Side-chain preferences of an antibody Fv directed at yeast glutaredoxin-5

The binder covers a largely helical surface on the glutaredoxin domain of mitochondrial monothiol glutaredoxin-5 from Saccharomyces cerevisiae. This surface takes in a neighbouring strand and loops, and mixes many acidic side chains with hydrophobic ones. Every structure and binding outcome described here is a computational prediction, not a measurement.

Target sequence: RKAIEDAIESAPVVLFMKGTPEFPKCGFSRATIGLLGNQGVDPAKFAAYNVLEDPELREGIKEFSEWPTIPQLYVNKEFIGGCDVITSMARSGELADLLEEAQALV

Starting Fv: VH: QVQLVQSGAEVKKPGSSVKVSCKASGGTFSLGSLSWVRQAPGQGLEYLGYIRPAIGRARYNQKFKGRVTITADKSTSTAYMELSSLRSEDTAVYYCARNGEYELDYGDFSYWGQGTMVTVSS VL: DVVMTQSPLSLPVTLGQPASISCRSSQSIVNSNGNIWLYWFQQRPGQSPRRLIYKVSNRDSGVPDRFSGSGSGTDFTLKISRVEAEDVGVYYCMQRRLSTRTFGQGTKLEIK

Here is the predicted structure of the unmutated complex.
């Protein structure tokens, strides 16, 4: 959908989450934003979208990515994964590599 | 326990392609990454590339300049490595390897397949 | 590209004596977050490689405590405090920086 594509293109790093980075509304969204913060993501390169404010977005993004859960991370328009995949990437060091390659670290 | 079982040995002619499979069992196939490494007879290890099956994201060693393609089929927990335009120097044992699906610090290549011998000869 | 250089390439050792294998990178392999993804693998004759050490100094499960890894920057070392007959094989270091992974040439450990 056009609105979803616009959101994914709005920054190098885009997170669809429940709540906001300041006030996450679920444990998976909280964990994911924490992992991104620990990696040192540049705030100028990051956008978050609160799916709780937009039920069509919440269901649309799941259809768009073919991924059934929130949160969902996109880097340079590419779907990267949900909380479990992102956690695995952080533990392996791949998340830091991905963010550095995207020039999204402070 | 993660186990990786690879397809059998192959003999190929120069200029053809080979596709080696690696079936994973134990653990969750899609959460980790799966890599391919080869070893020419009497020589060391050489990295080819990896895939994250959850999202289909693959990355390759530039040395192969698009000759290698790595794919995964989540429904069968199987990864594939295809090497095209084969040359005699591609004769090697090809290994798949992956990280575990959990635990901090497990990194790369914690589990290895048994290897697949690919012989390229005219 | 990062080149990993091992020394020695051949290492004959008397049973029960220590062994030390050096691995040097052509440039720093320290990630932007300070992590160093440096690995050691053992390949016994006729077998697939086995990971011994990850992230410079962390032993994998089932790896005997006589194996230890250390190092920083560009210089890394695998030590075996008391070599046993089962330690015969080729040892490889490997680095990961961003999307690249590079192995050393290997060090063949033999019992005198």
């Amino acid at each position: 959908r056009k609105a979803i594509e616009d959101a994914i293109e709005s920054a190098p790093v885009v997170l669809f989450m429940k709540g906001t980075p300041e006030f996450p509304k679920c444990g998976f969204s909280r964990a994911t934003i924490g992992l991104l913060g620990n990696q040192g993501v540049d705030p100028a390169k990051f956008a978050a979208y609160n799916v709780l404010e937009d039920p069509e977005l919440r269901e649309g993004i799941k259809e768009f990515s073919e991924w059934p859960t929130i949160p969902q991370l996109y880097v340079n328009k590419e779907f990267i994964g949900g909380c479990d995949v992102i956690t695995s990437m952080a533990r392996s060091g791949e998340l830091a590599d991905l963010l550095e390659e995207a020039q999204a670290l402070v | 326990q993660v186990q990786l079982v690879q397809s059998g040995a192959e003999v190929k002619k120069p200029g053809s392609s080979v596709k080696v499979s690696c079936k994973a069992s134990g653990g969750t196939f899609s959460l980790g990454s799966l890599s391919w490494v080869r070893q020419a007879p009497g020589q060391g290890l050489e990295y080819l590339g990896y895939i994250r099956p959850a999202i289909g994201r693959a990355r390759y060693n530039q040395k192969f300049k698009g000759r290698v393609t790595i794919t995964a089929d989540k429904s069968t927990s199987t990864a594939y490595m295809e090497l095209s335009s084969l040359r005699s120097e591609d004769t090697a044992v090809y290994y798949c390897a992956r990280n575990g699906e959990y635990e901090l610090d497990y990194g790369d290549f914690s589990y290895w397949g048994q290897g697949t011998m690919v012989t390229v000869s005219s | 590209d990062v080149v990993m250089t091992q020394s020695p390439l051949s290492l004959p050792v008397t049973l029960g004596q220590p062994a030390s294998i050096s691995c040097r990178s052509s440039q720093s392999i320290v990630n932007s977050n300070g992590n160093i993804w440096l690995y050691w693998f053992q390949q016994r004759p006729g077998q697939s490689p086995r990971r011994l050490i990850y992230k410079v100094s962390n032993r994998d499960s089932g790896v005997p405590d006589r194996f230890s890894g250390s190092g920083s920057g560009t210089d890394f070392t695998l030590k075996i405090s008391r070599v046993e007959a089962e330690d015969v094989g080729v040892y490889y270091c490997m680095q990961r920086r961003l999307s690249t992974r590079t192995f050393g040439q290997g060090t063949k450990l033999e019992i005198k």

Residues are numbered sequentially along each chain, not by an antibody convention. Each variant is built on, and compared with, the running best, initially the starting design.

(1) Heavy-chain Arg57Phe with Leu104Arg is predicted to leave binding about unchanged. Arg57 forms salt bridges with target Glu78 and Glu94, whereas phenylalanine rests against target Ile80 and Leu98, perhaps an even trade of charge pairing for hydrophobic contact. Position 104 makes no lasting contact either way. The starting design is retained.

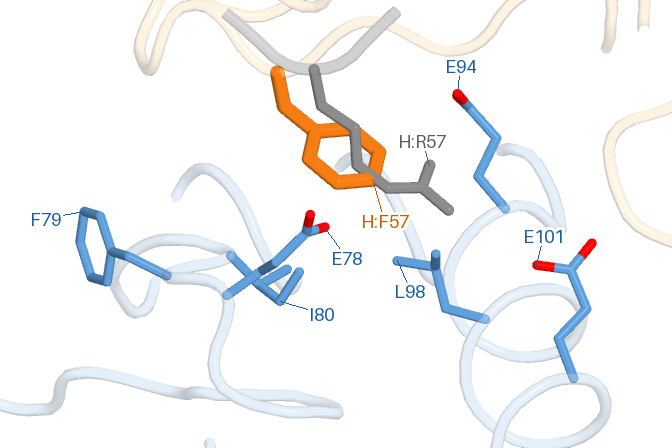
Heavy-chain Arg57Phe near target Glu78, Ile80, Glu94 and Leu98, with the old side chain gray, the new one orange and target residues blue. Throughout, dashed lines are the polar contacts of just the one model drawn; the text counts only contacts that most of the models share.

(2) Heavy-chain Ile55Tyr is predicted to be severely damaging and is discarded. The isoleucine lies against target Phe79 and Ile80. A large ring with a polar tip may not fit this hydrophobic patch, although the new complex is too uncertain to show it.

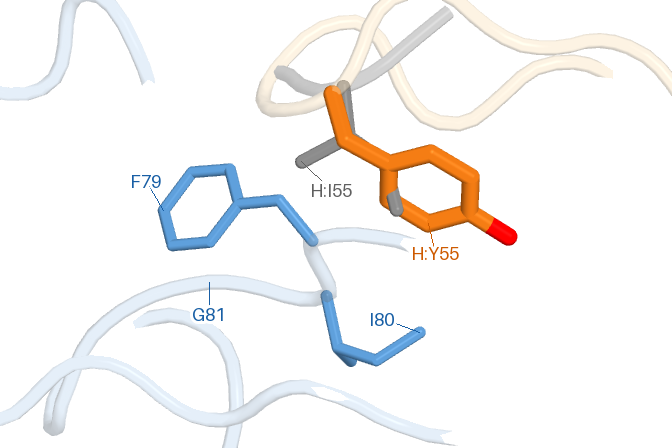
Heavy-chain Ile55Tyr beside target Phe79, Ile80 and Gly81.

(3) Heavy-chain Phe29Ile and Arg52Tyr, with light-chain Arg96Lys, are predicted to improve binding, giving a new running best. Tyr52 still covers target Met89 and Glu94, without arginine's salt bridge to Glu94 or hydrogen bond to Ser88. Lys96 keeps the hydrogen bond to the target Ser92 backbone but lets go of Gly93 and Asp97. Position 29 has no steady partner. Light-chain Leu98 gains a backbone hydrogen bond to target Asp97, and light-chain Arg101 a salt bridge to target Glu94. These may offset the losses, but no single edit can be credited.

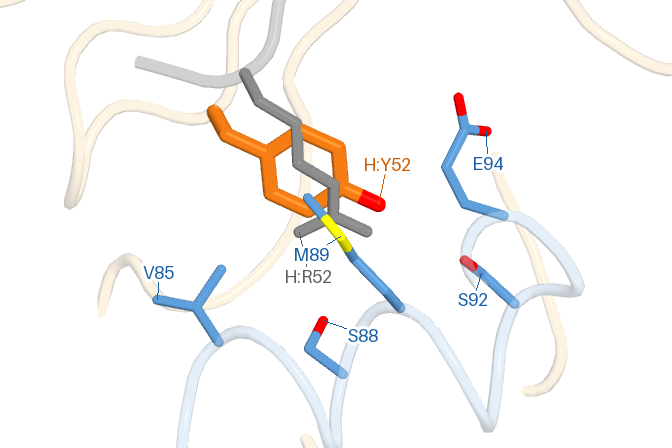
Heavy-chain Arg52Tyr among target Ser88, Met89 and Glu94.

(4) Light-chain Leu98Arg ranks far worse and is not kept. Leucine lies along target Asp97, Glu100 and Glu101, acids that might seem to invite arginine. The variant cannot be placed reliably, so its contacts offer no explanation.

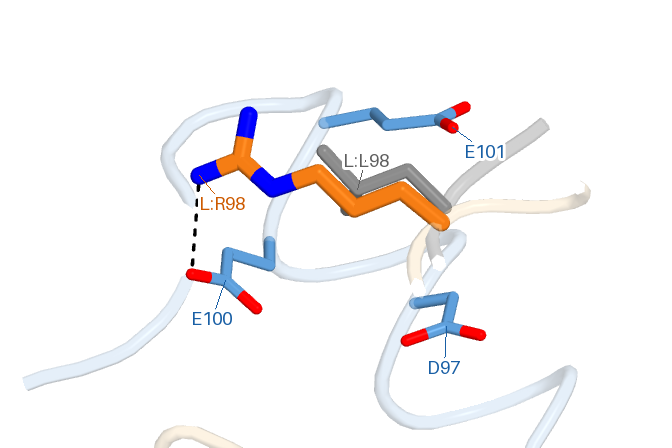
Light-chain Leu98Arg beside target Asp97, Glu100 and Glu101.

(5) Heavy-chain Arg59Trp and Tyr106Asp, with light-chain Ser99Lys, are predicted to be very harmful and are dropped. In the running best, Arg59 pairs with target Glu78, Tyr106 grazes target Arg91, and Ser99 hydrogen-bonds to target Glu101. Replacing these polar partners could be costly, but no dependable arrangement emerges to confirm this.

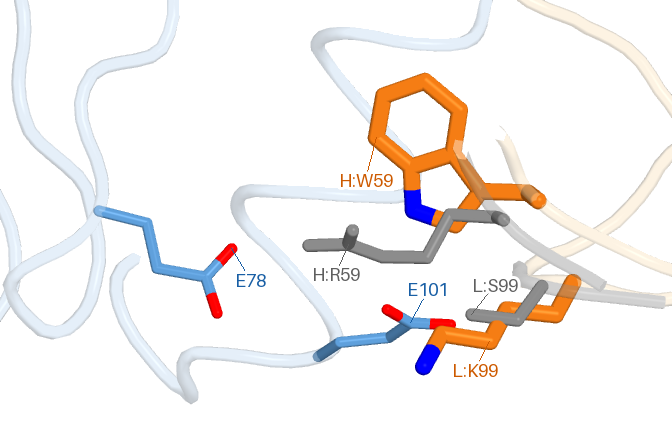
Light-chain Ser99Lys and heavy-chain Arg59Trp with target Glu78 and Glu101.

(6) Light-chain Trp37Leu is predicted to impair binding, so tryptophan stays. Its broad ring spans target Arg91, Ser92 and Gly93, while leucine only brushes Ser92. New heavy-chain contacts with target Ser88 and Arg91 apparently fail to replace that coverage.

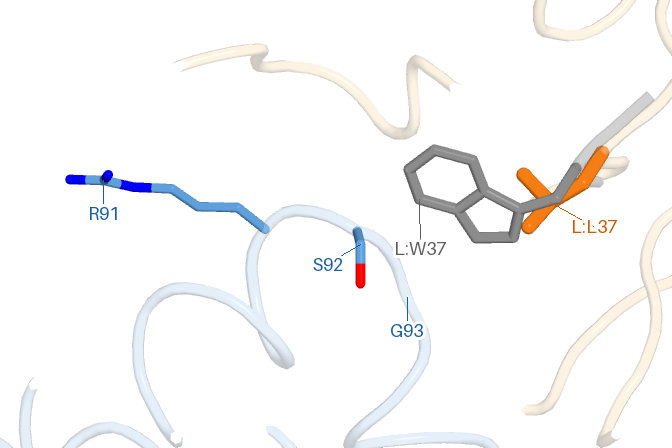
Light-chain Trp37Leu near target Arg91, Ser92 and Gly93.

(7) The variant combining heavy-chain Tyr52His with light-chain Ser32Lys and Leu98Tyr is predicted to bind far worse and is set aside. It replaces the side chains resting on target Met89 and Glu94 (Tyr52) and on target Asp97, Glu100 and Glu101 (Leu98), as well as the marginally engaged Ser32. The resulting geometry is unreliable, leaving the cause unresolved.

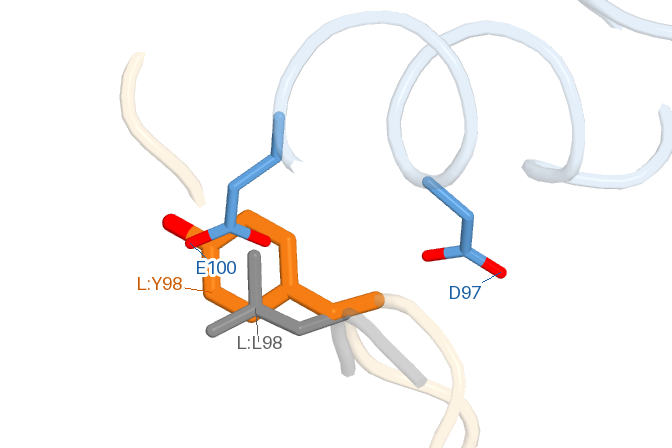
Light-chain Leu98Tyr near target Asp97 and Glu100, with the old binder superimposed on the new pose.

(8) Heavy-chain Asp105Tyr with Asp108Tyr ranks much worse, and both aspartates remain. Asp105 just reaches target Arg91, and Asp108 sits near the like-charged target Glu94. Removing that repulsion looks attractive, yet no convincing complex results; two bulky rings may disturb the loop.

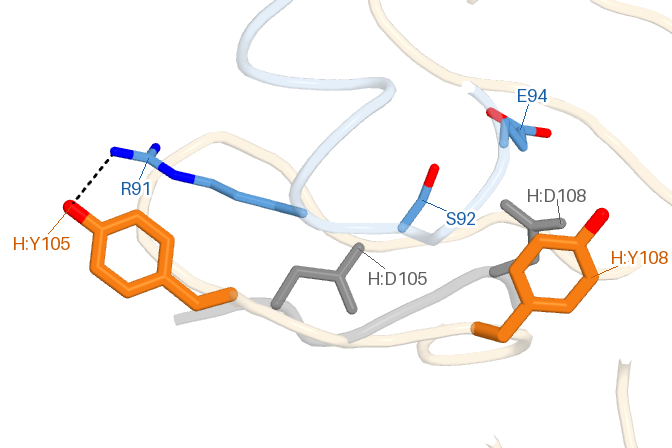
Heavy-chain Asp105Tyr and Asp108Tyr near target Arg91, Ser92 and Glu94.

(9) Heavy-chain Leu104Arg with light-chain Ser32Val is predicted to be advantageous, and both edits enter the running best. Serine only skims target Ala96, Glu100 and Leu105, whereas valine settles against the latter two. Position 104 loses a faint contact with target Arg91. Valine's added nonpolar contact is a plausible cause, though it is not tested alone.

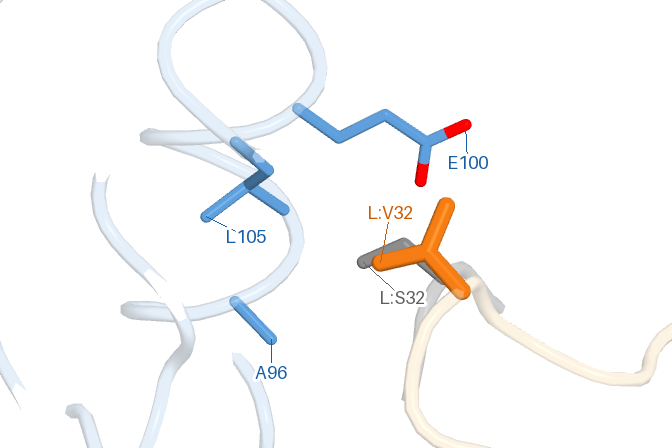
Light-chain Ser32Val beside target Ala96, Glu100 and Leu105.

(10) Heavy-chain Gly32Arg with light-chain Val32Ala is predicted to be harmful and is not adopted. Alanine scarcely reaches target Glu100 and Leu105, and arginine finds no steady partner where glycine grazes target Ser88. Heavy-chain Tyr52 also slips off target Glu94. The result fits a role for valine's bulk, but either edit could contribute.

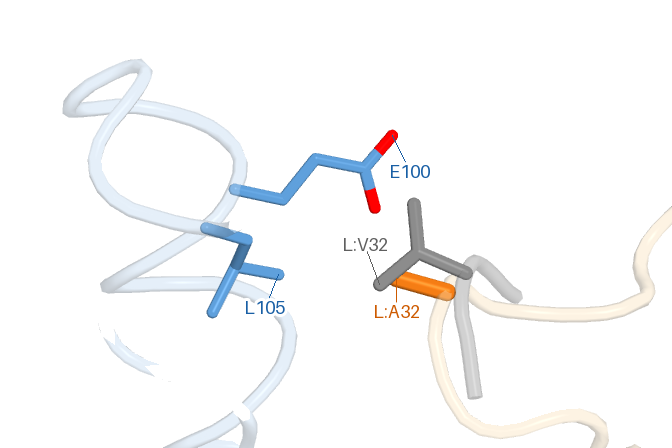
Light-chain Val32Ala beside target Glu100 and Leu105.

(11) Heavy-chain Thr28Asn and Gly32Arg, with light-chain Thr100Ser, rank far worse, leaving the running best unchanged. Positions 28 and 100 have no stable contacts before or after, but Arg32 now meets target Val85 and the binder shifts. Despite some new contacts, heavy-chain Leu31 leaves target Asp84, heavy-chain Ile55 leaves target Trp67, and heavy-chain Arg57 loses its bridge to target Glu78. A long side chain may be hard to accommodate in glycine's place.

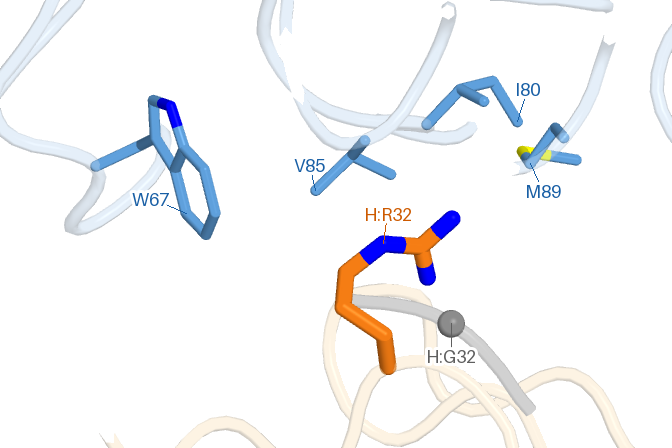
Heavy-chain Gly32Arg near target Trp67, Ile80, Val85 and Met89, with the old binder superimposed on the new pose.

(12) With heavy-chain Tyr106Thr and light-chain Lys96Arg, the Fv is predicted to bind worse, and neither edit is kept. Threonine only brushes target Arg91, against which tyrosine now rests in the running best. Arg96 preserves the bond to the target Ser92 backbone but moves lysine's current salt bridge from target Glu94 to Asp97. Either change could explain the decline.

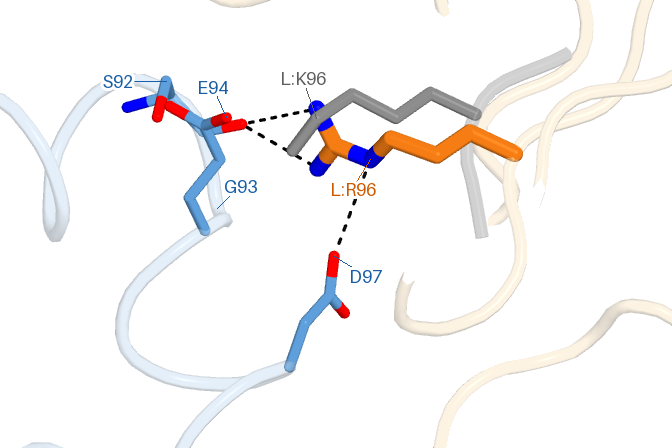
Light-chain Lys96Arg near target Ser92, Glu94 and Asp97.

(13) Heavy-chain Tyr106Pro with light-chain Lys96Arg is predicted to impair binding and is likewise dropped. Proline makes little contact with target Arg91. Arg96 again trades target Glu94 for Asp97 and adds contact with Gly93, while light-chain Arg97 and Leu98 lose their hold on target Asp97. Competition for that acid is possible, but both variants restoring Arg96 also remove Tyr106.

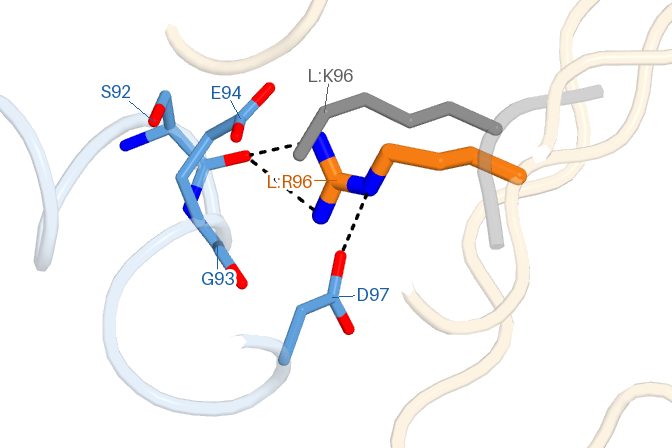
Light-chain Lys96Arg with target Ser92, Gly93, Glu94 and Asp97.

(14) Heavy-chain Arg57Phe alone is predicted to be helpful and joins the running best. The salt bridge to target Glu78 gives way to a ring nestled against target Glu78, Ile80 and Leu98, and heavy-chain Tyr52 gains hydrogen bonds to target Ser92 and Glu94. Hydrophobic contact appears to suit this site, although the unchanged outcome of variant 1 suggests that the benefit depends on the surrounding sequence.

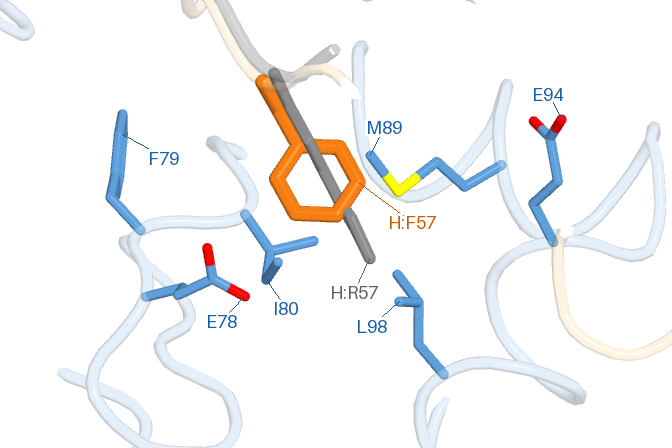
Heavy-chain Arg57Phe among target Glu78, Ile80 and Leu98.

(15) Light-chain Leu98Arg, made on this running best, is predicted to be tolerated, with no clear gain, so leucine stays. Arginine keeps the backbone hydrogen bond to target Asp97 and exchanges packing against Asp97 and Glu101 for a salt bridge with Glu100. The contrast with variant 4 again points to context.

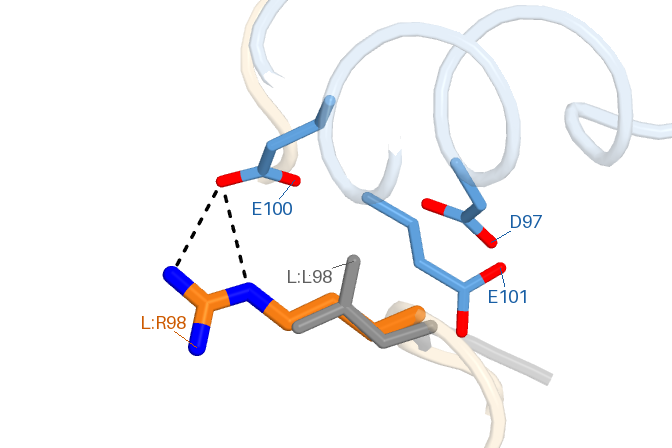
Light-chain Leu98Arg near target Asp97, Glu100 and Glu101.

(16) Light-chain Val30Glu with Lys96Gln ranks worse and is discarded. Position 30 makes no steady contact, and glutamine retains the bond to the target Ser92 backbone, so local contacts explain little. Both edits make the binder more negative, which may be unfavourable against an acidic surface. Light-chain Arg97 also loses its bridge to target Asp97.

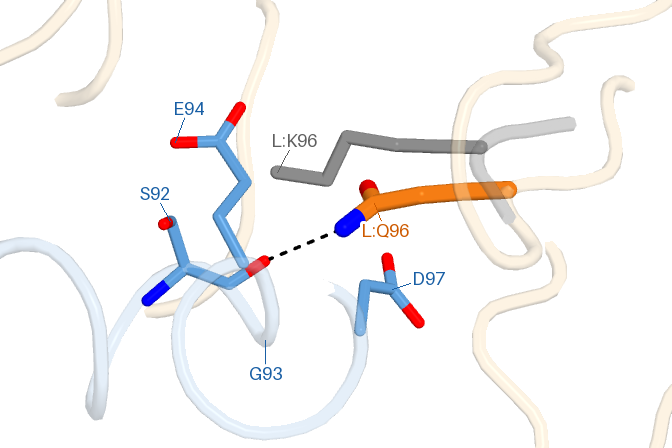
Light-chain Lys96Gln near target Ser92, Glu94 and Asp97.

(17) Heavy-chain Phe57Leu is predicted to be harmless but no improvement, and phenylalanine is retained. Leucine touches target Glu78, Ile80, Met89 and Leu98 only lightly, suggesting that nonpolar character matters more here than an aromatic ring.

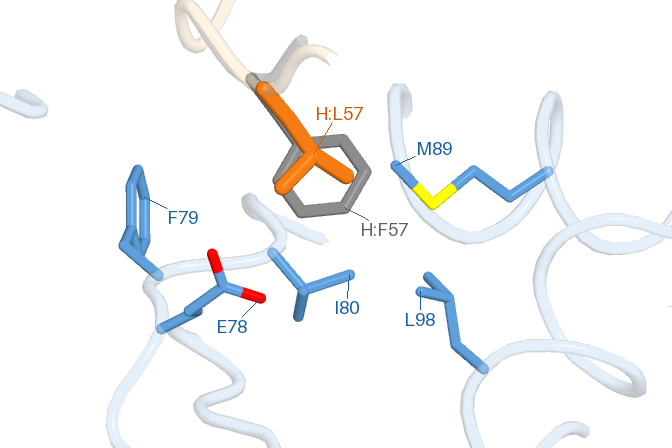
Heavy-chain Phe57Leu among target Glu78, Ile80, Met89 and Leu98.

The best design overall is variant 14, carrying heavy-chain Phe29Ile, Arg52Tyr, Arg57Phe and Leu104Arg, and light-chain Ser32Val and Arg96Lys. It is predicted to bind far better than the starting design, with moderate confidence in the modelled interface.

Final Fv: VH: QVQLVQSGAEVKKPGSSVKVSCKASGGTISLGSLSWVRQAPGQGLEYLGYIYPAIGFARYNQKFKGRVTITADKSTSTAYMELSSLRSEDTAVYYCARNGEYERDYGDFSYWGQGTMVTVSS VL: DVVMTQSPLSLPVTLGQPASISCRSSQSIVNVNGNIWLYWFQQRPGQSPRRLIYKVSNRDSGVPDRFSGSGSGTDFTLKISRVEAEDVGVYYCMQKRLSTRTFGQGTKLEIK

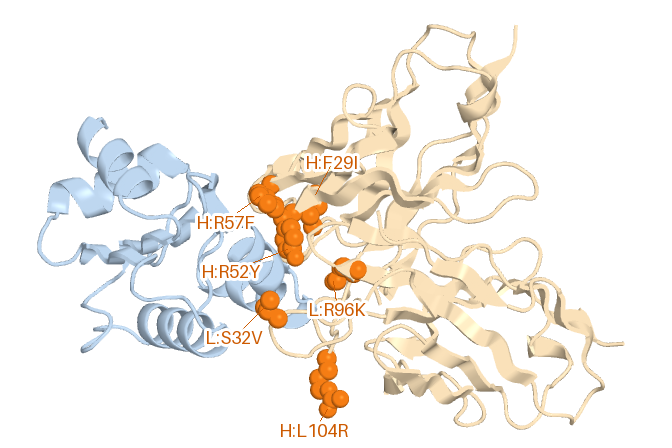
The final complex, with the target pale blue, the binder pale orange and side chains that differ from the start as orange spheres.

Although this surface is acidic, the predictions favor well-fitted nonpolar side chains at several positions. Heavy-chain Ile55 covers target Trp67, Phe79, Ile80 and Val85, while phenylalanine or leucine suits heavy-chain position 57 beside target Ile80 and Leu98. Light-chain Trp37 supplies a broad ring over target Arg91 to Gly93. Support for heavy-chain Tyr52 on target Met89 and Glu94, and for light-chain Val32 on target Glu100 and Leu105, comes only from combined edits.

Around these contacts, the favored design places heavy-chain Arg59 and light-chain Arg97 and Arg101 against target acids, and light-chain Lys96 against the target Ser92 backbone. Leucine is the safer choice at light-chain position 98, since tolerance of arginine varies with context. The predictions argue directly against tyrosine at heavy-chain position 55 and leucine at light-chain position 37. More tentatively, they favor keeping heavy-chain Gly32, Asp105, Tyr106 and Asp108, and avoiding a more negative charge in the light-chain loops.